Scientist: The target is a C4-type zinc ribbon domain-containing protein from Verrucomicrobiota: MLSAQPTLLRVPSTSPEHQAVVAGLREQVPNPILAHYLRLVEQGRKGVAPVRHGVCTACHMRVPASMTGSLMKQDDLTLCENCGCYLFLPAEEMQAMLPKKPVAAAVGRKTRRTSEAAAV

The starting minibinder is: PNPSSRYSQNDIILLLHMISAYELAARARSRADREMLDYLLEIIEYLSRQTKNRELRREGEEVIRFVKRAR

Predicted structure:
Amino acid sequence: MLSAQPTLLRVPSTSPEHQAVVAGLREQVPNPILAHYLRLVEQGRKGVAPVRHGVCTACHMRVPASMTGSLMKQDDLTLCENCGCYLFLPAEEMQAMLPKKPVAAAVGRKTRRTSEAAAV
Amino acid sequence: PNPSSRYSQNDIILLLHMISAYELAARARSRADREMLDYLLEIIEYLSRQTKNRELRREGEEVIRFVKRAR
Repeated sequence: MLSAQPTLLRVPSTSPEHQAVVAGLREQVPNPILAHYLRLVEQGRKGVAPVRHGVCTACHMRVPASMTGSLMKQDDLTLCENCGCYLFLPAEEMQAMLPKKPVAAAVGRKTRRTSEAAAV
Repeated sequence: PNPSSRYSQNDIILLLHMISAYELAARARSRADREMLDYLLEIIEYLSRQTKNRELRREGEEVIRFVKRAR
């Protein structure tokens, strides 16, 4: 009945080296944040999800623009209001949210008059 | 207490994923567990490359090695 032997070969659950690393990582996370994250993971949820195309990739609900604004600031952790996962914004999504052309190298000079102020 | 300015929002997200990956790798048994590990590794690799915190980058690389060896 102890057919769990194959799982023991995968990862030692009591490796002292890895236990020390995990303990050190836990000490670096504020307790309220860690507790919320672990609660989600214990329920079988991801706990953290990237935002892609304005959507939480854990629950696939659209993220409000105010929340994406908070993610752009990167000074507060942001939770998905639908599934409660911590959100993060990949660099490619952050780039998509920045002004498209800070320099109007745009050949589409919207007007000649304003191109001197905006295009150059 | 550590200097809070060392940890950005994404650095905390990285720490959370590293903790989860270590703990899940220690007990992963099902295909769903392995799929979750793959998801966690993807995020750890991404955030480890972006972080300005050299200690976190090194720790993330160690988690990746640990989980990949366990696979």

All structures and binding effects here are predictions from computer-modelled interfaces, not measurements.

The first mutant has leucine in place of the binder's Tyr39, in helix 2. The tyrosine touches target Lys46 and Pro50 and hydrogen-bonds to the Val48 backbone. Is this predicted to be the better binder?

Colleague: No, predicted worse, so the starting design remains the parent, the best so far on which each mutant is built. The mutant cannot be placed reliably on the target. Leucine lacks the ring and hydroxyl, which probably help anchor this helix.

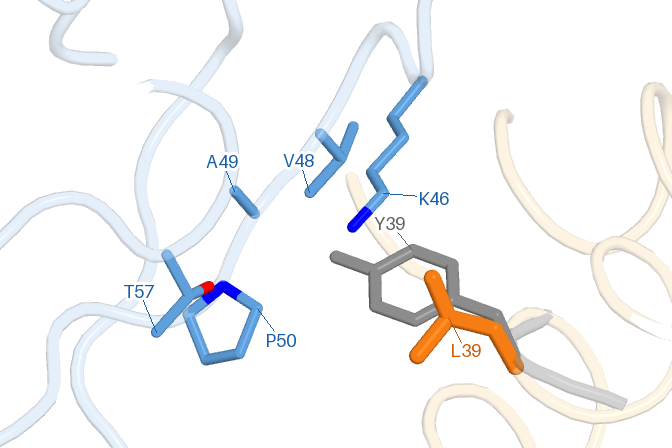
Leucine in place of Tyr39, overlaid on the parent's pose, with the old side chain gray, the new one orange, and target residues including Lys46, Val48 and Pro50 blue. Each close-up shows one of several predicted models, with close polar atoms joined by dashes; only those that persist from model to model count as bonds in the text.

Scientist: In the same helix, Tyr46 meets target Phe88, Pro90 and Ala91, hydrogen-bonding to the Ala91 backbone. What does isoleucine in its place do to the strength of the complex?

Colleague: It is predicted to weaken it. Isoleucine keeps only Phe88, presumably because it is shorter and has no hydroxyl. Contacts shift elsewhere too, and new hydrogen bonds to target Gln74 apparently do not compensate.

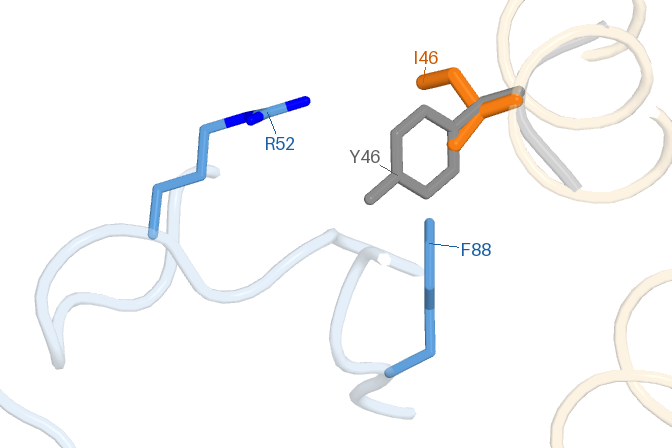
Isoleucine in place of Tyr46, with the parent overlaid on the mutant's pose, near target Arg52 and Phe88.

Scientist: Leu16, in binder helix 1, lies against target Val29, Leu34, Tyr37 and Tyr86, with a backbone hydrogen bond to Tyr37. Would arginine in its place make a stronger or weaker candidate?

Colleague: Far weaker, by prediction, with no dependable binding arrangement. Burying a charge in that hydrophobic patch is probably very costly.

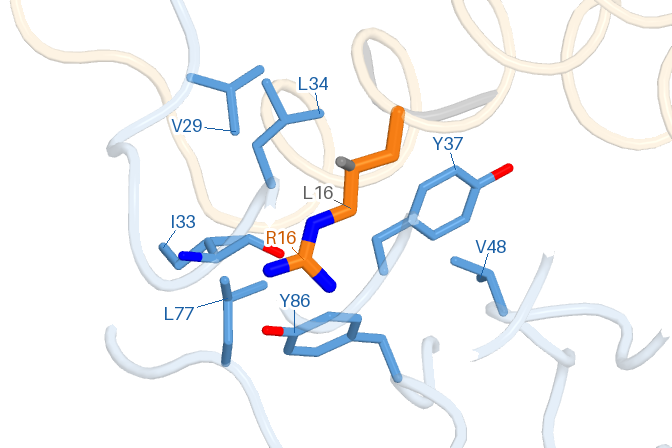
Arginine in place of Leu16, overlaid on the parent's pose, among target Val29, Leu34, Tyr37 and Tyr86.

Scientist: Next, helix 1 takes arginine in place of Leu15, lysine in place of Glu23 and glutamate in place of Ala26. On the target, Leu15 touches Leu25, Gln28 and Val29, Glu23 forms a salt bridge with Arg26, and Ala26 meets Ser13. Is this mutant predicted to bind better?

Colleague: No, predicted far worse, and its placement is uncertain. It puts a charge against a largely nonpolar surface and replaces a salt bridge with possible repulsion, but no single swap can be blamed.

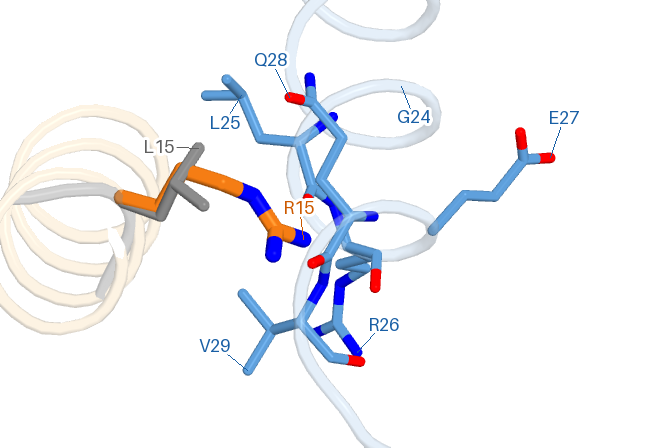
Arginine in place of Leu15, overlaid on the parent's pose, beside target Leu25, Gln28 and Val29.

Scientist: Ser20, in helix 1, touches and hydrogen-bonds to target Tyr37. What does threonine in its place do to the complex?

Colleague: Nothing notable in the prediction, so serine stays. Threonine's hydroxyl keeps the hydrogen bond, which may explain the tolerance.

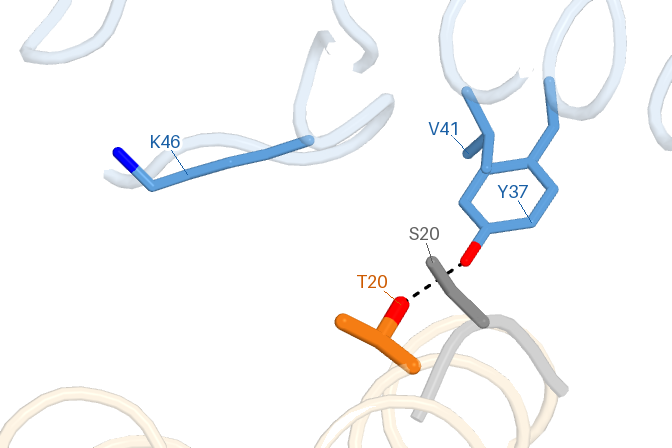
Threonine in place of Ser20, near target Tyr37, Val41 and Lys46.

Scientist: Would glutamate in place of Leu15 alone, against target Leu25, Gln28 and Val29, make a stronger or weaker candidate?

Colleague: Far weaker, the prediction suggests, and no trustworthy pose emerges. A carboxylate probably loses water here without finding a partner.

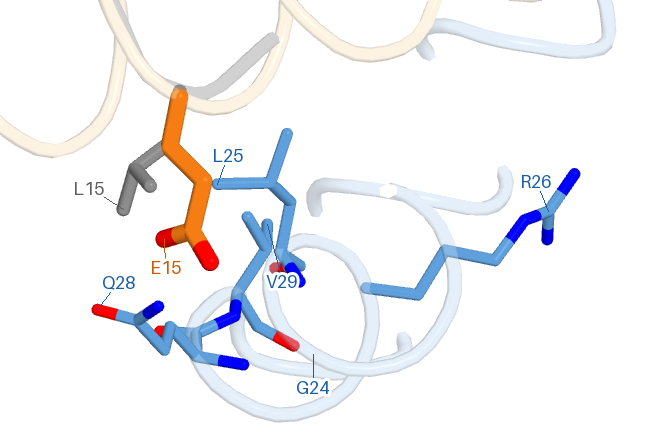
Glutamate in place of Leu15, overlaid on the parent's pose, beside target Leu25, Gln28 and Val29.

Scientist: Ile13, in helix 1, rests against target Val48, Leu77 and Phe88. Is valine in its place predicted to bind better?

Colleague: No, predicted comparable, and the parent stands. The shorter valine loses Leu77 but keeps Val48 and Phe88, which seems sufficient.

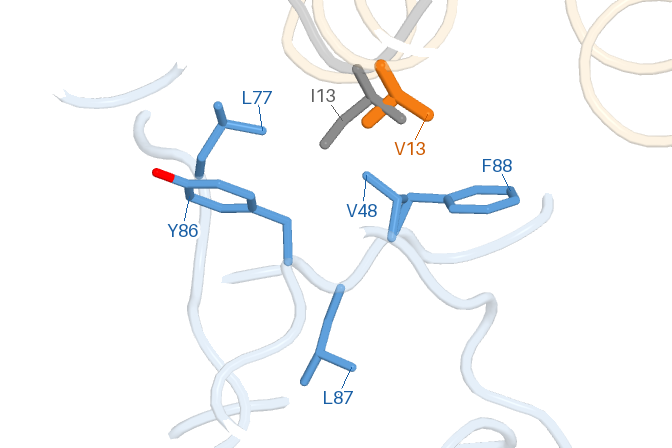
Valine in place of Ile13, near target Val48, Leu77 and Phe88.

Scientist: Ala28, in a binder loop, has no lasting contact with the target. What does tryptophan in its place do?

Colleague: Nothing notable to predicted binding, so it is not kept. Tryptophan finds no consistent partner either, so its bulk probably goes unused.

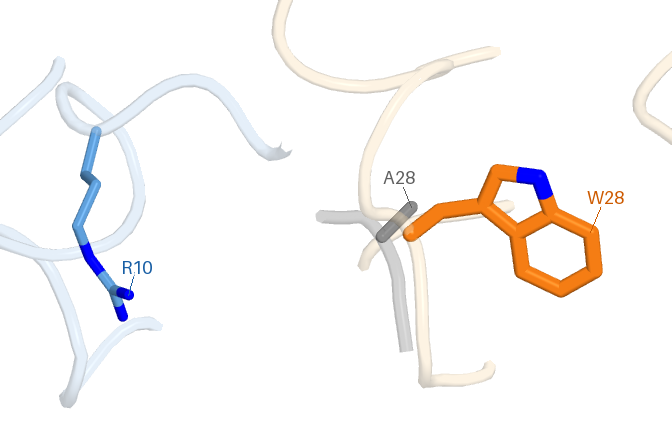
Tryptophan in place of Ala28, with target Arg10.

Scientist: Met18, in helix 1, touches target Leu25. Would tryptophan in its place make a stronger or weaker candidate?

Colleague: Weaker, as modelled, with no reliable placement. The rigid ring may not fit where flexible methionine does.

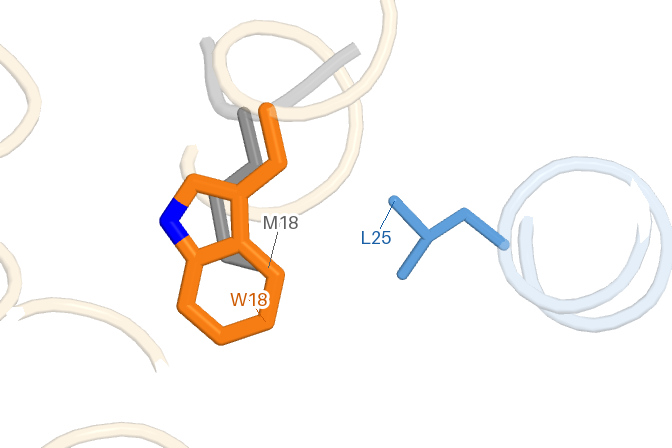
Tryptophan in place of Met18, beside target Leu25.

Scientist: Ile43, in helix 2, contacts target Pro50 and Phe88. Is the mutant with methionine in its place predicted to be the better binder?

Colleague: Yes, predicted far better, and it becomes the parent. Met43 touches only Phe88. Elsewhere, binder Leu16 gains target Ile33 and binder Ile19 gains target Leu34, while the hydrogen bonds to target Tyr37 and Leu15's contact with target Leu25 disappear. An unbranched side chain may let the helices settle better, but the contacts alone don't explain so large a gain.

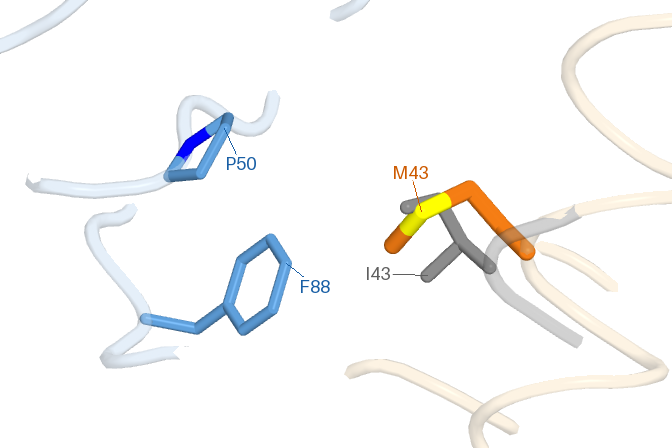
Methionine in place of Ile43, near target Pro50 and Phe88.

Scientist: In this parent, Leu47 of helix 2 makes no persistent target contact. What does histidine in its place do to the complex?

Colleague: It strengthens it in the prediction and is carried forward. His47 lies against target Phe88, as binder Tyr46 now does again, and binder Ser20 regains its hydrogen bond to target Tyr37. Some helix 1 contacts are lost, but rings gathering around Phe88 may outweigh that.

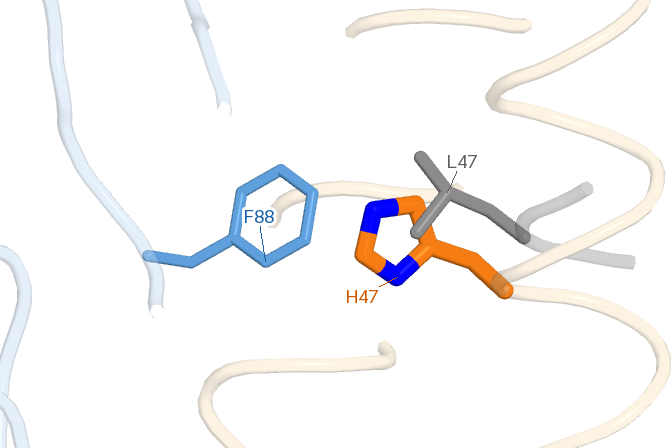
Histidine in place of Leu47, beside target Phe88.

Scientist: Now leucine in place of Tyr39 returns on this parent, where the tyrosine touches target Lys46 and hydrogen-bonds to the Val48 backbone. Stronger or weaker?

Colleague: Weaker again, by prediction, so tyrosine stays. Leucine makes no sustained contact with the target, supporting the idea that this position needs tyrosine's reach and hydroxyl.

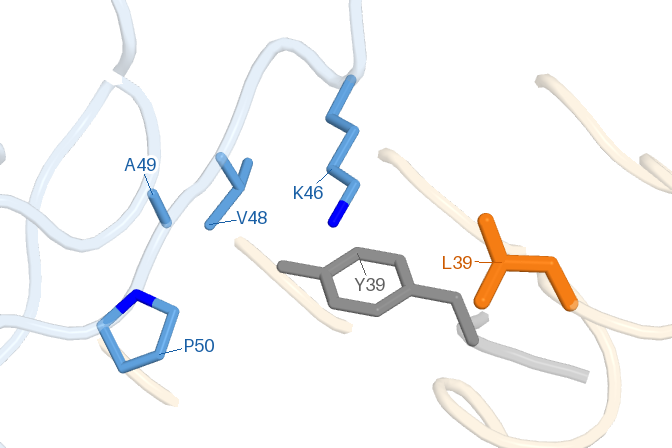
Leucine in place of Tyr39, near target Lys46, Val48 and Pro50.

Scientist: The binder's Ser48, in helix 2, has no regular partner on the target. Is alanine in its place predicted to bind better?

Colleague: No, predicted comparable, and it is left behind. Alanine generally suits helices, but it doesn't engage the target either.

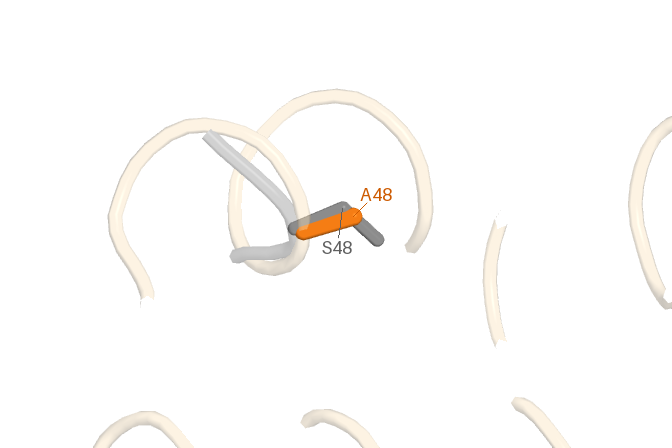
Alanine in place of Ser48, with no target residue close enough to draw.

Scientist: Glu59, in binder helix 3, only grazes target Leu25 and Gln28. What does glutamine in its place do?

Colleague: Nothing notable to computed binding, so the parent is unchanged. Glutamine brushes the same residues, suggesting that the charge matters little at this edge.

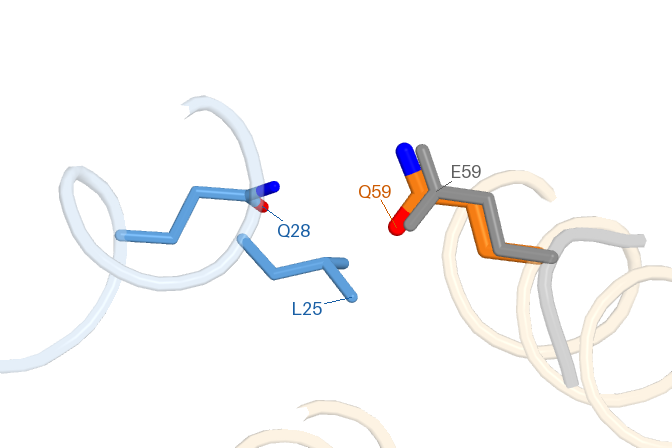
Glutamine in place of Glu59, near target Leu25 and Gln28.

Scientist: That swap now comes with methionine in place of Ile13 and phenylalanine in place of His17, both in helix 1. Ile13 touches target Val48, Leu77 and Phe88, and His17 touches target Tyr37 and Val48. Would this be a stronger or weaker candidate?

Colleague: Stronger, the prediction suggests, and all three swaps enter the parent. Met13 keeps target Val48 and Phe88 and trades Leu77 for Tyr86. Phe17 touches target Val48, while Gln59 just skims target Leu25. Since glutamine alone changed little, better hydrophobic packing at position 13, 17 or both is the likely reason, though their shares cannot be separated.

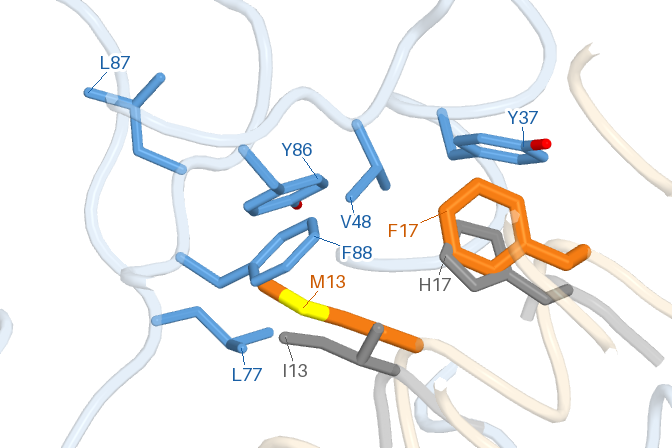
Methionine in place of Ile13 and phenylalanine in place of His17, near target Tyr37, Val48, Tyr86 and Phe88.

Scientist: Take proline in place of Ser4, in a binder loop, with histidine in place of Glu55 and leucine in place of Ala70, both in helix 3. None of the old residues holds a target contact. Is this predicted to be the better binder?

Colleague: No, predicted comparable, so none is kept. Leu70 reaches target Arg10 and Pro12, the other two remain unengaged, and binder Tyr46 loses target Pro90. The changes may offset one another or simply matter little.

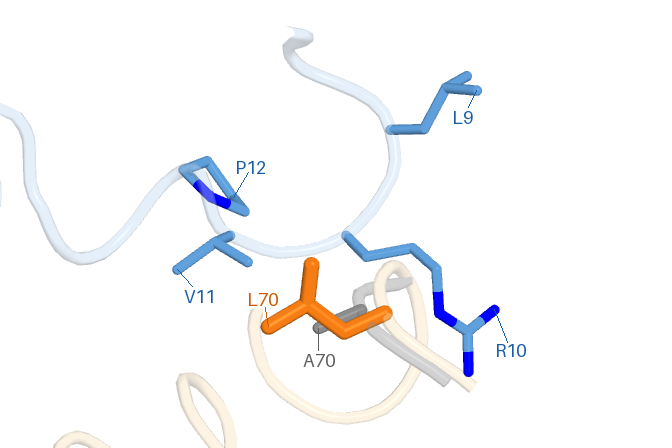
Leucine in place of Ala70, near target Arg10 and Pro12.

Scientist: Which design is best overall?

Colleague: The one carrying Met13, Phe17, Met43, His47 and Gln59. It is predicted to bind far better than the start, with a confidently modelled interface. Its sequence is: PNPSSRYSQNDIMLLLFMISAYELAARARSRADREMLDYLLEMIEYHSRQTKNRELRRQGEEVIRFVKRAR

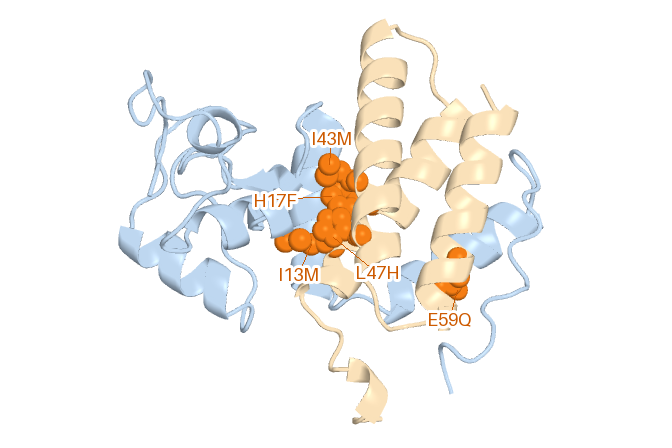
The whole final complex, with the target pale blue, the binder pale orange and side chains that differ from the start as orange spheres.

Scientist: What does this target want from a binder?

Colleague: The predictions favor a hydrophobic face on helix 1: Leu15 against target Gln28 and Val29, Leu16 against target Ile33, Leu34 and Tyr37, and Met18 against target Leu25. The binder's Ile19 and Tyr22 extend that face, though neither was varied. Met13 and Phe17 together suit the patch around target Val48, and position 20 accepts serine or threonine for a hydrogen bond to target Tyr37.

On helix 2, they favor flexible methionine at 43 and a histidine ring at 47, both against target Phe88, with tyrosines at 39 and 46 reaching the target backbone at Val48 and Ala91. Swaps at the fringes offer little predicted gain. The things to avoid are charge at binder positions 15 and 16, tryptophan's bulk at 18, and shorter aliphatic side chains in place of Tyr39 or Tyr46.